Designing an antibody against a Paenibacillus DUF3850 protein

The surface this antibody covers is made mostly of beta strands and takes in both ends of the target's chain. It mixes small hydrophobic side chains, especially valines, with charged groups and exposed backbone. The target is a DUF3850 domain-containing protein from Paenibacillus, and the binder is an Fv, a pair of heavy and light variable domains.

Target sequence: MTTHELKIHPKYFSAVVTGIKTFEVRKKDQDYKVGDVLLLKEFDPVTNKYTGGYVGREVTYIFDEQPFVPEGYVIMAIEPA

Starting design: VH: QVQLVQSGAEVKKPGSSVKVSCKASGGTINTGRVNWVRQAPGQGLEWMGGIYLLYGRTNYAQKFQGRVTITADKSTSTAYMELSSLRSEDTAVYYCARKVRTGGGTNQLKEVWGQGTTVTVSS VL: QSVLTQPPSASGTPGQRVTISCSGSSSKGRGYIVNWYQQLPGTAPKLLIYDNKVRASGVPDRFSGSKSGTSASLAISGLQSEDEADYYCAAFDFILRTKVFGGGIKLTVL

Here is the predicted structure of the unmutated complex.
């Protein structure tokens, strides 16, 4: 089981923190598995800096079936740790 | 709404094993995570480990590594916790728990806990 | 292994605001997320707060959580007699992917 440290832009960070956004869409540049942790670090692209905000989420489901998900991408259901 | 129903109380001798069951009912979800937490008499809560029901992936507290085995039966939405080489200090109430989303608006969460299973280890 | 420290007891009177503390760090000095639980005598624990400050479903807004650095707090405003219970903090260690409970604190309402 792995912890994945990922950037997340402020709009999506807010949605994840409030619980409105219960999923993540990512390139398969890492080997994501159910039970892994996403450490989502808020990164402001305007200032080009991390804000210091972060949230942890557990991956509970993985969906990457074509044609519904483009090749090289994954959709992950996420839950608070 | 989801409920967790645990197996009944057990009395065990030192050196034996116990297997506690935790059945989800009132829901159709065979996904998510079940956690196991115990509480010795007069003591605090202690996390033992958990399992993701869909794929059976587990993680354990280091203290219990090698003595605890958590499994699931996907067809019945039932998780099991087995603790081996029992000692008197393993006397506790054992709980299973999981997060559920409530149906009342935005993504609000609660935890559903089983009723607890008392395991007594005595010679 | 991470250790969470809570004072063993606290007290307050009806109507007061009380603050219950929890302190500790992860095994690697990294940040962590704190949950708060209430346990009434003879019952299973109940989740009050998750993600440091988010109230669980059905929890009154007089319960609030906060976190600053390695210290977390649960505040209870408008204290009521039914708030007399044990309160546990819990942390999820992102590096070890493990959960740790604090020792608990008994809140007495006088």
């Amino acid at each position: 089981m792995t912890t994945h440290e990922l950037k997340i832009h402020p709009k999506y960070f807010s949605a994840v923190v409030t619980g409105i956004k219960t999923f993540e869409v990512r390139k398969k540049d890492q080997d994501y598995k159910v039970g892994d942790v996403l450490l989502l670090k808020e990164f402001d692209p305007v200032t080009n800096k991390y804000t210091g905000g972060y949230v942890g989420r557990e991956v509970t489901y993985i969906f990457d079936e074509q044609p519904f998900v483009p090749e090289g991408y994954v959709i992950m259901a996420i839950e608070p740790a | 709404q989801v409920q967790l129903v645990q197996s009944g109380a057990e009395v065990k001798k030192p050196g034996s094993s116990v297997k506690v069951s935790c059945k989800a009912s009132g829901g159709t979800i065979n996904t998510g995570r079940v956690n196991w937490v115990r509480q010795a008499p007069g003591q605090g809560l202690e996390w033992m480990g958990g399992i993701y029901l869909l794929y059976g992936r587990t993680n354990y507290a280091q203290k219990f590594q090698g003595r605890v085995t958590i499994t699931a039966d996907k067809s019945t939405s039932t998780a099991y916790m087995e603790l081996s080489s029992l000692r008197s200090e393993d006397t506790a109430v054992y709980y299973c728990a999981r997060k559920v989303r409530t149906g009342g608006g935005t993504n609000q969460l609660k935890e559903v806990w089983g009723q607890g299973t008392t395991v007594t280890v005595s010679s | 292994q991470s250790v969470l420290t809570q004072p063993p007891s606290a007290s307050g009177t009806p109507g007061q605001r009380v603050t219950i503390s929890c302190s500790g760090s992860s095994s690697k000095g990294r940040g962590y997320i704190v949950n708060w639980y209430q346990q009434l005598p003879g019952t299973a624990p109940k989740l009050l707060i998750y993600d440091n400050k988010v109230r669980a479903s059905g929890v009154p807004d007089r319960f609030s959580g906060s976190k600053s650095g390695t210290s977390a707090s649960l505040a209870i405003s408008g204290l009521q007699s039914e708030d007399e219970a044990d309160y546990y903090c819990a942390a999820f260690d992102f590096i070890l992917r493990t959960k740790v409970f604090g020792g608990g604190i008994k809140l007495t309402v006088l």

Every structure and every change in binding here is a prediction, not a measurement. Residues are numbered sequentially along each chain, without an antibody numbering scheme.

In the starting model, heavy CDR2 lies across target M1, V34 and Y61, heavy CDR3 meets target P80, and the light loops cover target V37, L39 and Y54 to G56. Salt bridges join heavy R33 to target E58, heavy R57 to target D36, and light D51 to target R57. Each variant is built on the best design so far, the incumbent, and compared with it.

The first variant combines light Y50D and light R97I, and it ranks far lower. In the incumbent, light Y50 rests against target P80, while light R97 touches target M1 and V37 and hydrogen bonds to the M1 backbone. The mutations remove an aromatic ring and a hydrogen bond donor, and either could matter. The variant cannot be placed reliably on the target, so its contacts are unknown.

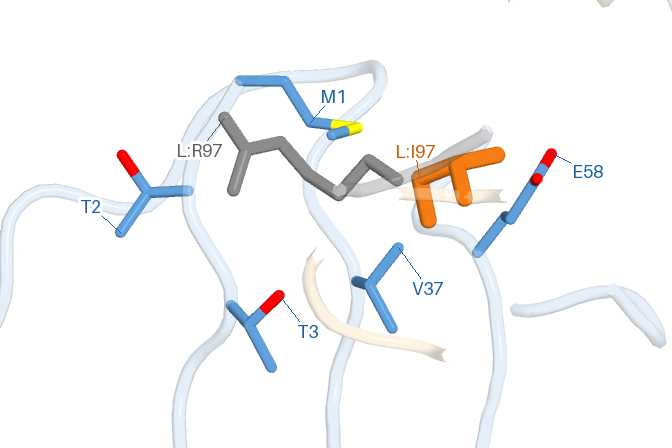
Light R97I near target M1, T3 and V37, with the old side chain in gray, the new one in orange and target residues in blue. Each close-up shows one of several predicted models, with close polar atoms joined by dashes; the discussion ignores those that don't recur across predictions.

Heavy R57M, heavy K99Q and light D51Y together are predicted to be very harmful. They remove the charges that pair with target D36 and R57, and alter a side chain that touches target P80. Losing those salt bridges is a plausible cause, though there is no trustworthy model of the new complex.

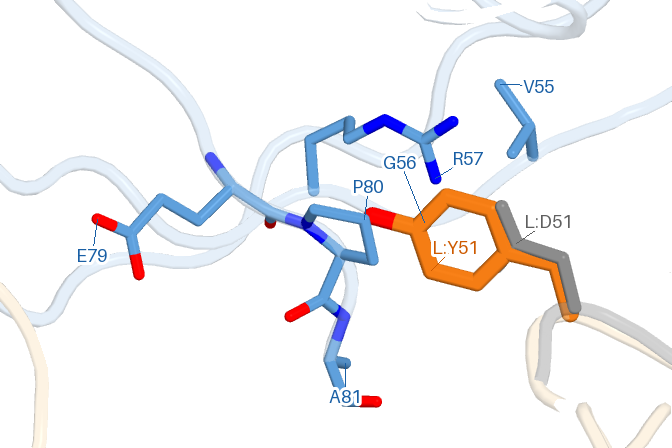
Light D51Y near target V55, R57 and P80, with the variant laid onto the earlier design's pose.

A variant with heavy Y52R, light I33F and light R97H is far inferior by the score. Heavy Y52 normally lies against target V34 and G35 and hydrogen bonds to E58, light I33 covers target V55 and G56, and light R97 reaches target M1. With all these sites disturbed and the new binding geometry uncertain, no single mutation can be blamed.

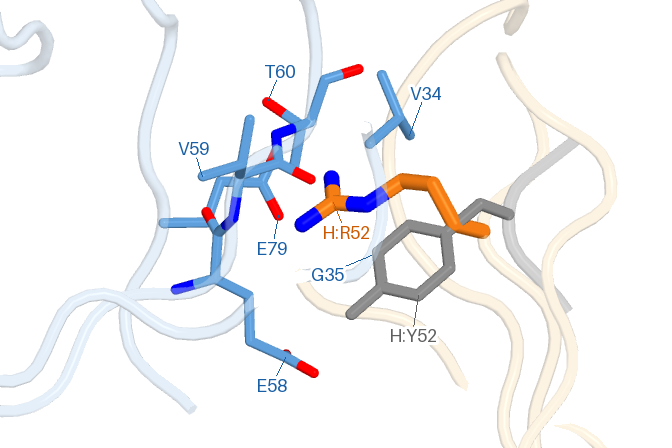
Heavy Y52R near target V34, G35 and E58, with the variant superimposed on the earlier design's pose.

Pairing heavy Y55W with light D51N also ranks far lower. The first enlarges a ring that touches target V34, and the second neutralizes the partner of target R57. Crowding or the lost charge could be responsible, but the placement is too uncertain to tell.

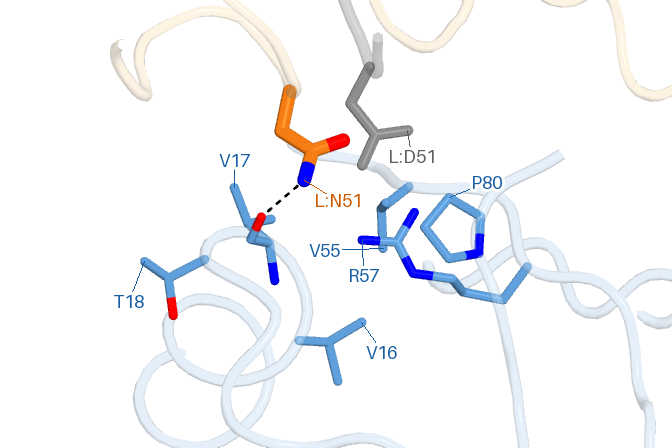
Light D51N beside target V55, R57 and P80.

Heavy Y55G alone ranks higher and becomes the incumbent. Glycine gives up the tyrosine's contact with target V34. Heavy Y52 also loses target V34 and heavy R57 loses target K33, while light F94 gains target V55. These contacts do not readily explain the improvement.

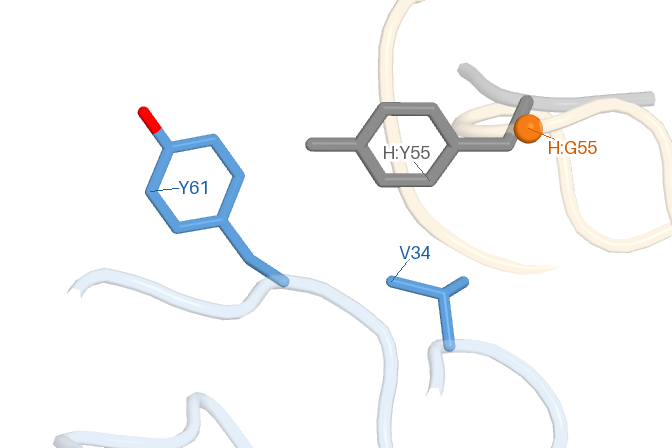
Heavy Y55G beside target V34 and Y61.

Heavy R57I is predicted to be harmful and is dropped. Isoleucine still touches target M1, but it cannot reproduce arginine's salt bridge to target D36 or its hydrogen bond to the V34 backbone. New contacts from heavy Y52 to target V34 and from light F92 to target E58 apparently do not make up the difference.

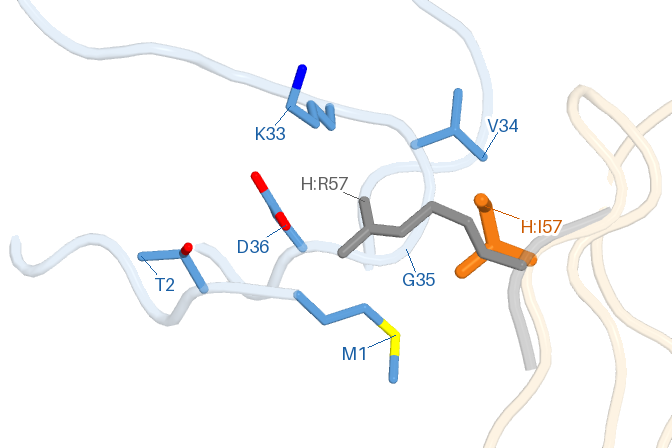
Heavy R57I near target M1, V34 and D36.

With heavy N107T, light Y50F and light D51Q, the design ranks far lower. Heavy T107 gains a hydrogen bond to the backbone of target T18, and light F50 keeps the contact with target P80. Light Q51 still hydrogen bonds to target R57, but the salt bridge is gone. Heavy K99 and light N35 also lose their hold on target P80 and A81, respectively. The charge is a reasonable suspect, since every replacement of light D51 so far accompanies a large drop, though always alongside other mutations.

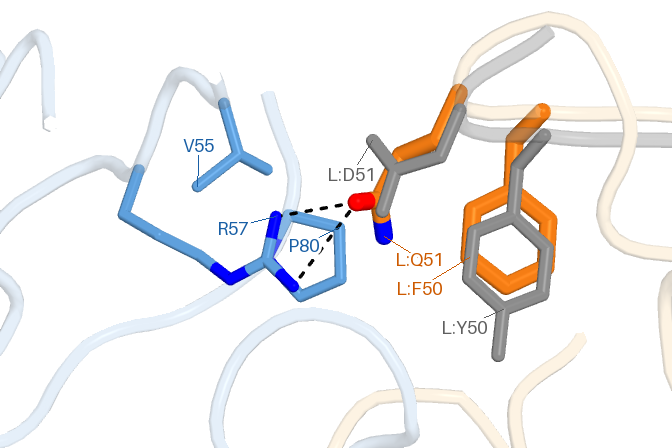
Light D51Q and Y50F beside target V55, R57 and P80.

Heavy R57T with light G31L is predicted to be harmless but no improvement, so the incumbent stays. Threonine touches target V34 without arginine's polar bonds, and leucine, like the glycine before it, only grazes target Y54. The binder shifts, bringing heavy Y52 against target V34 and T60 and light Y32 against target L39, while light F94 loses its backbone hydrogen bond to target T3. The gains and losses may cancel.

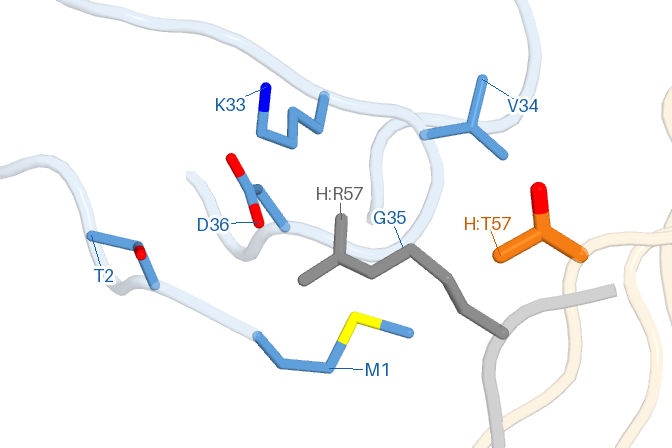
Heavy R57T near target M1, V34 and D36.

Heavy L109Y with light R97H is superior by the score, and both mutations are carried forward. Tyrosine keeps leucine's contact with target P80. Histidine retains target M1 and V37, adds T2 and hydrogen bonds to T3, suggesting that a compact polar ring suits the target's N terminus. Heavy R101 and N107 also engage the target loop at G19 and I20. Either mutation, or both, could account for the gain.

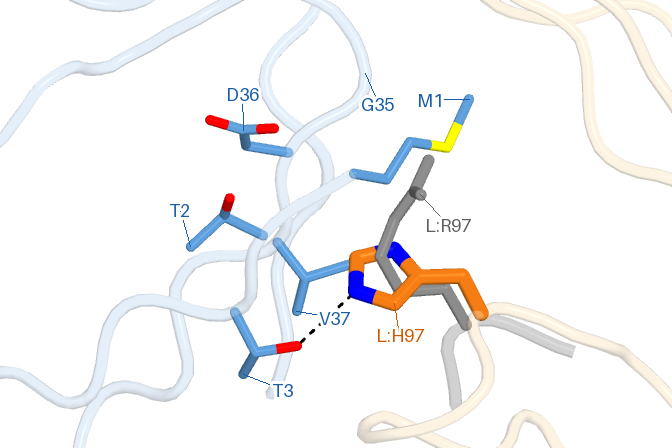
Light R97H beside target M1, T2, T3 and V37.

Heavy K99W ranks about level and is not kept. Lysine touches target P80 and hydrogen bonds to the A81 backbone, whereas the broader tryptophan covers E79 and P80 and bonds to the P80 backbone. Heavy Q108 picks up target T18 and G19 as heavy N107 releases G19 and I20. This looks like an even exchange of contacts.

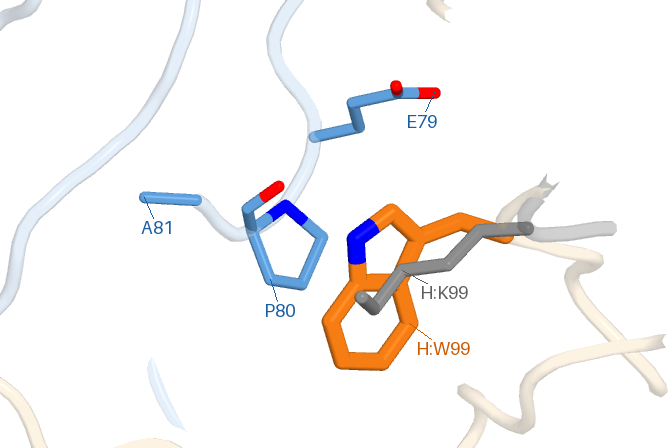
Heavy K99W beside target E79, P80 and A81.

Light V54A is predicted to be neutral, leaving the incumbent in place. Valine only brushes target V17, and alanine makes no lasting contact, as fits a peripheral position. Heavy N107 again lets go of target G19 and I20, at no evident cost.

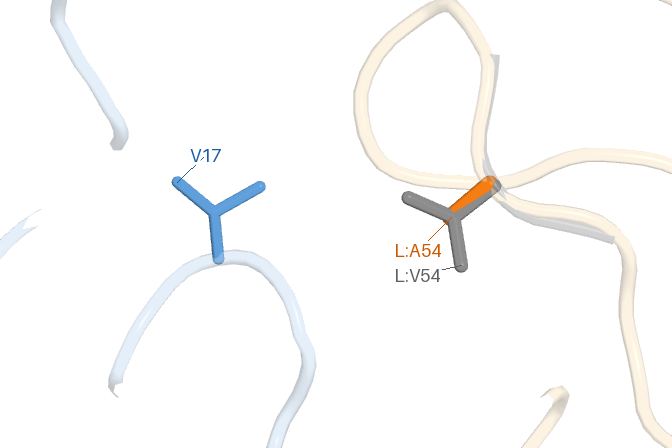
Light V54A near target V17.

Light Y50K is far inferior by the score. Tyrosine lies against target P80, which lysine hardly reaches, and heavy K99 and R101 lose their hydrogen bonds to the target backbone at A81 and G19. Aromatic rings offer proline a flat, complementary face, so this framework position probably needs one. A positive charge may also be unwelcome near target R57.

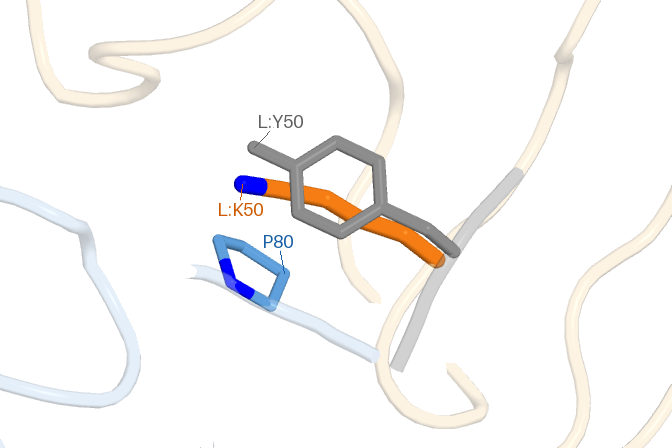
Light Y50K beside target P80.

Heavy R33K, heavy G55Y and light Y32F together are predicted to be helpful, and this variant becomes the incumbent. Lysine preserves the salt bridge to target E58, and the restored heavy Y55 touches target V34 again. Light F32 hydrogen bonds through its backbone to target Y54, which the tyrosine only grazed. Heavy Y109 gains target E79, light I33 gains target V55 and light H97 bonds to the target T3 backbone, although heavy K99 loses its bond to target A81. The credit cannot be divided, so the return of heavy Y55 is not necessarily a benefit in itself.

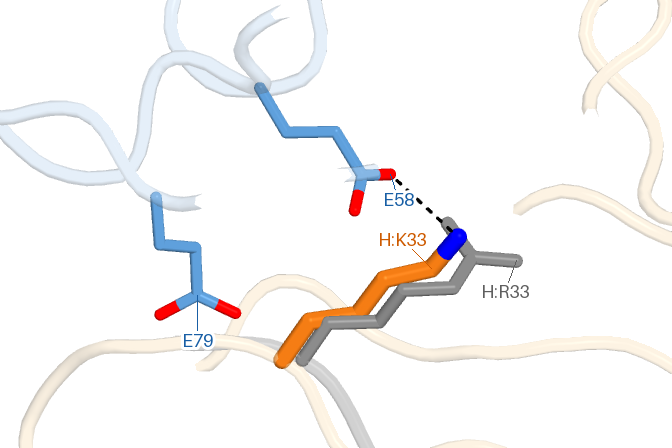
Heavy R33K beside target E58 and E79.

The combination of heavy Y52I and heavy R57I ranks lower. Both isoleucines touch target V34, and heavy I52 reaches target T60. However, the hydrogen bonds to target E58 and the V34 backbone disappear, along with the D36 salt bridge. Purely hydrophobic side chains seem a poor joint match for a patch where acidic residues flank the valine.

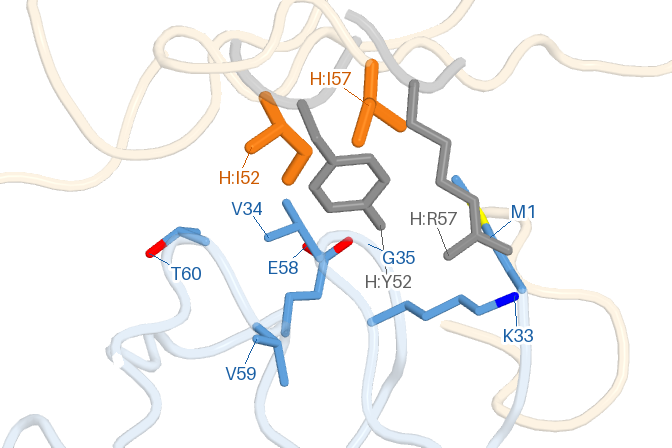
Heavy Y52I and R57I near target M1, V34, E58 and T60.

Heavy R57I with heavy N107Y roughly ties with the incumbent and is not adopted. Isoleucine loses arginine's polar bonds and only skims target M1 and V34, while tyrosine covers target G19 and I20 as asparagine did. Since heavy R57I alone ranked lower, the larger ring may be compensating, but the incumbent has also changed since that comparison.

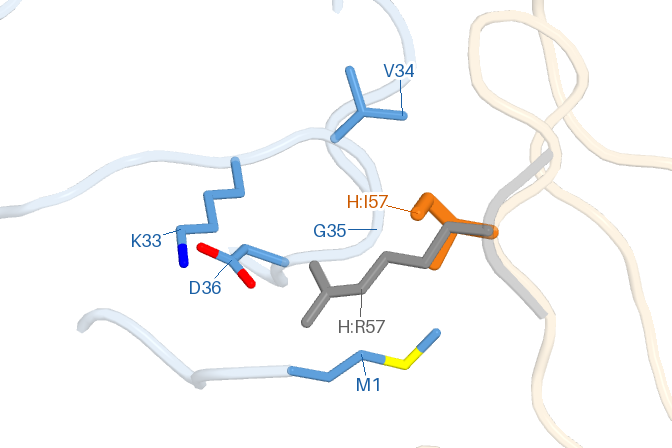
Heavy R57I beside target M1, K33, V34 and D36.

Heavy G32H is inferior by the score. Where glycine scarcely meets the target, histidine contacts target T60 and makes a backbone hydrogen bond to target E79. Elsewhere, heavy R57 loses its salt bridge to target D36 and heavy Y109 loses target E79. The added bulk may disturb its neighbors by more than the new contacts are worth.

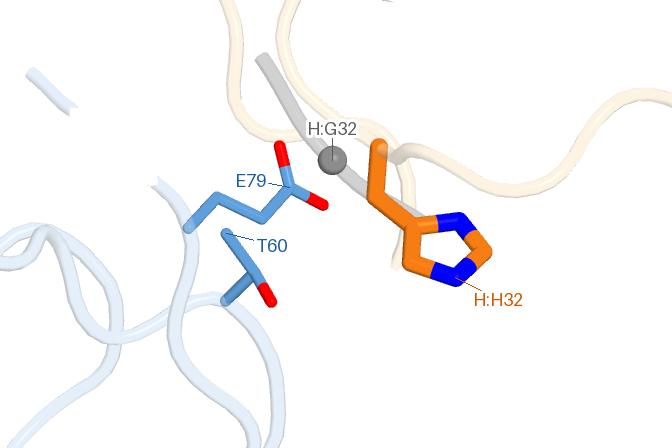
Heavy G32H beside target T60 and E79.

Heavy N30S, Y52I and R57I together are predicted to be harmful. Neither asparagine nor serine at heavy position 30 makes a consistent target contact. The isoleucines behave as in their earlier pairing, giving up the polar bonds to target E58, D36 and the V34 backbone, and they are the likely cause.

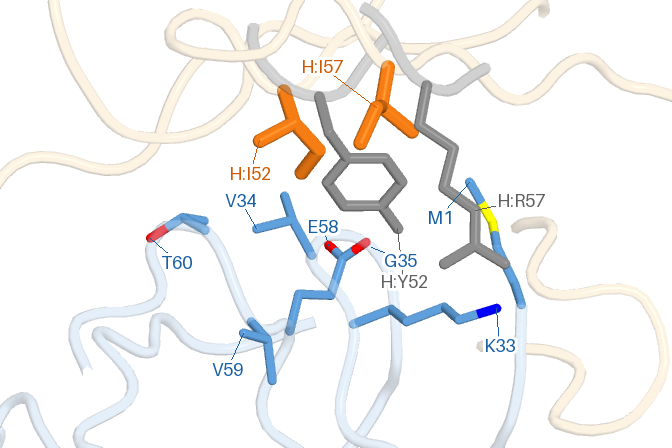
Heavy Y52I and R57I near target V34, G35, E58 and T60.

Light G31L alone leaves the ranking about unchanged and is not retained. Leucine settles against target L39 and Y54, where glycine had only a glancing contact with Y54, and heavy K99 regains its bond to the target A81 backbone. The contacts do not explain why this brings no predicted benefit.

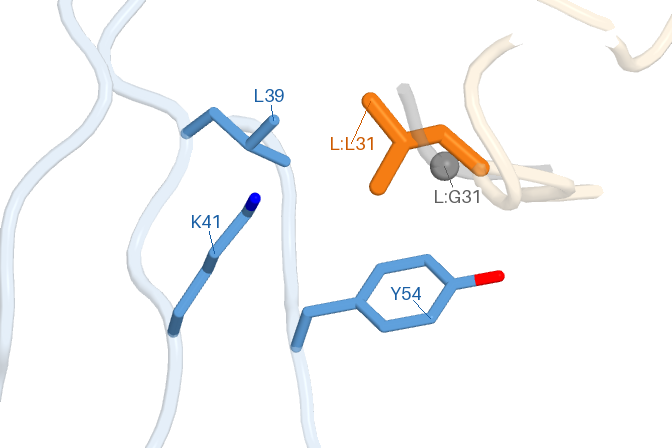
Light G31L beside target L39, K41 and Y54.

The best design overall carries heavy R33K and L109Y with light Y32F and R97H, while heavy position 55 is back to its original tyrosine. It ranks far higher than the start, and its interface is predicted with confidence.

Final design: VH: QVQLVQSGAEVKKPGSSVKVSCKASGGTINTGKVNWVRQAPGQGLEWMGGIYLLYGRTNYAQKFQGRVTITADKSTSTAYMELSSLRSEDTAVYYCARKVRTGGGTNQYKEVWGQGTTVTVSS VL: QSVLTQPPSASGTPGQRVTISCSGSSSKGRGFIVNWYQQLPGTAPKLLIYDNKVRASGVPDRFSGSKSGTSASLAISGLQSEDEADYYCAAFDFILHTKVFGGGIKLTVL

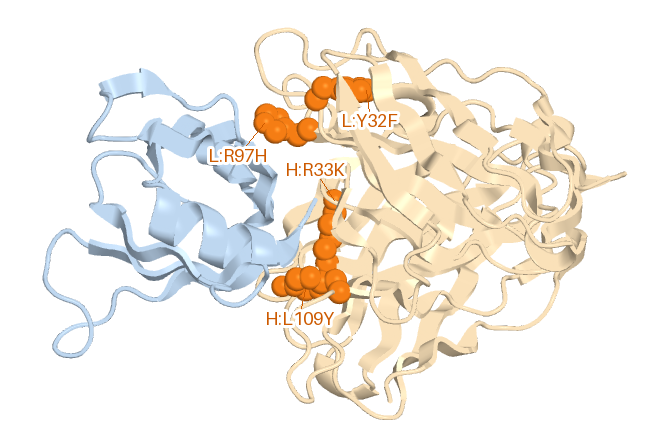
The final complex, with the target in pale blue, the binder in pale orange and the side chains that differ from the start as orange spheres.

For this target, the predictions favor an aromatic ring at light position 50 against target P80 and, on less direct evidence, an acidic residue at light 51 opposite target R57. On the heavy chain, the best design meets target E58 with a positive charge at position 33 and a hydrogen-bonding tyrosine at 52. Arginine at heavy 57 suits target D36 and the V34 backbone, although some combinations tolerate its loss. Light H97 at the target's N terminus and heavy Y109 near its C terminus are favored as a pair. Light F92 and F94 cover target V37, but no variant tests them.

The predictions argue against lysine at light 50, histidine in place of the glycine at heavy 32, and isoleucines at heavy 52 and 57 together. Extra bulk at heavy 99 or light 31 earns no clear gain. They favor keeping the aromatic contacts and polar partners in place over simply touching more of the target.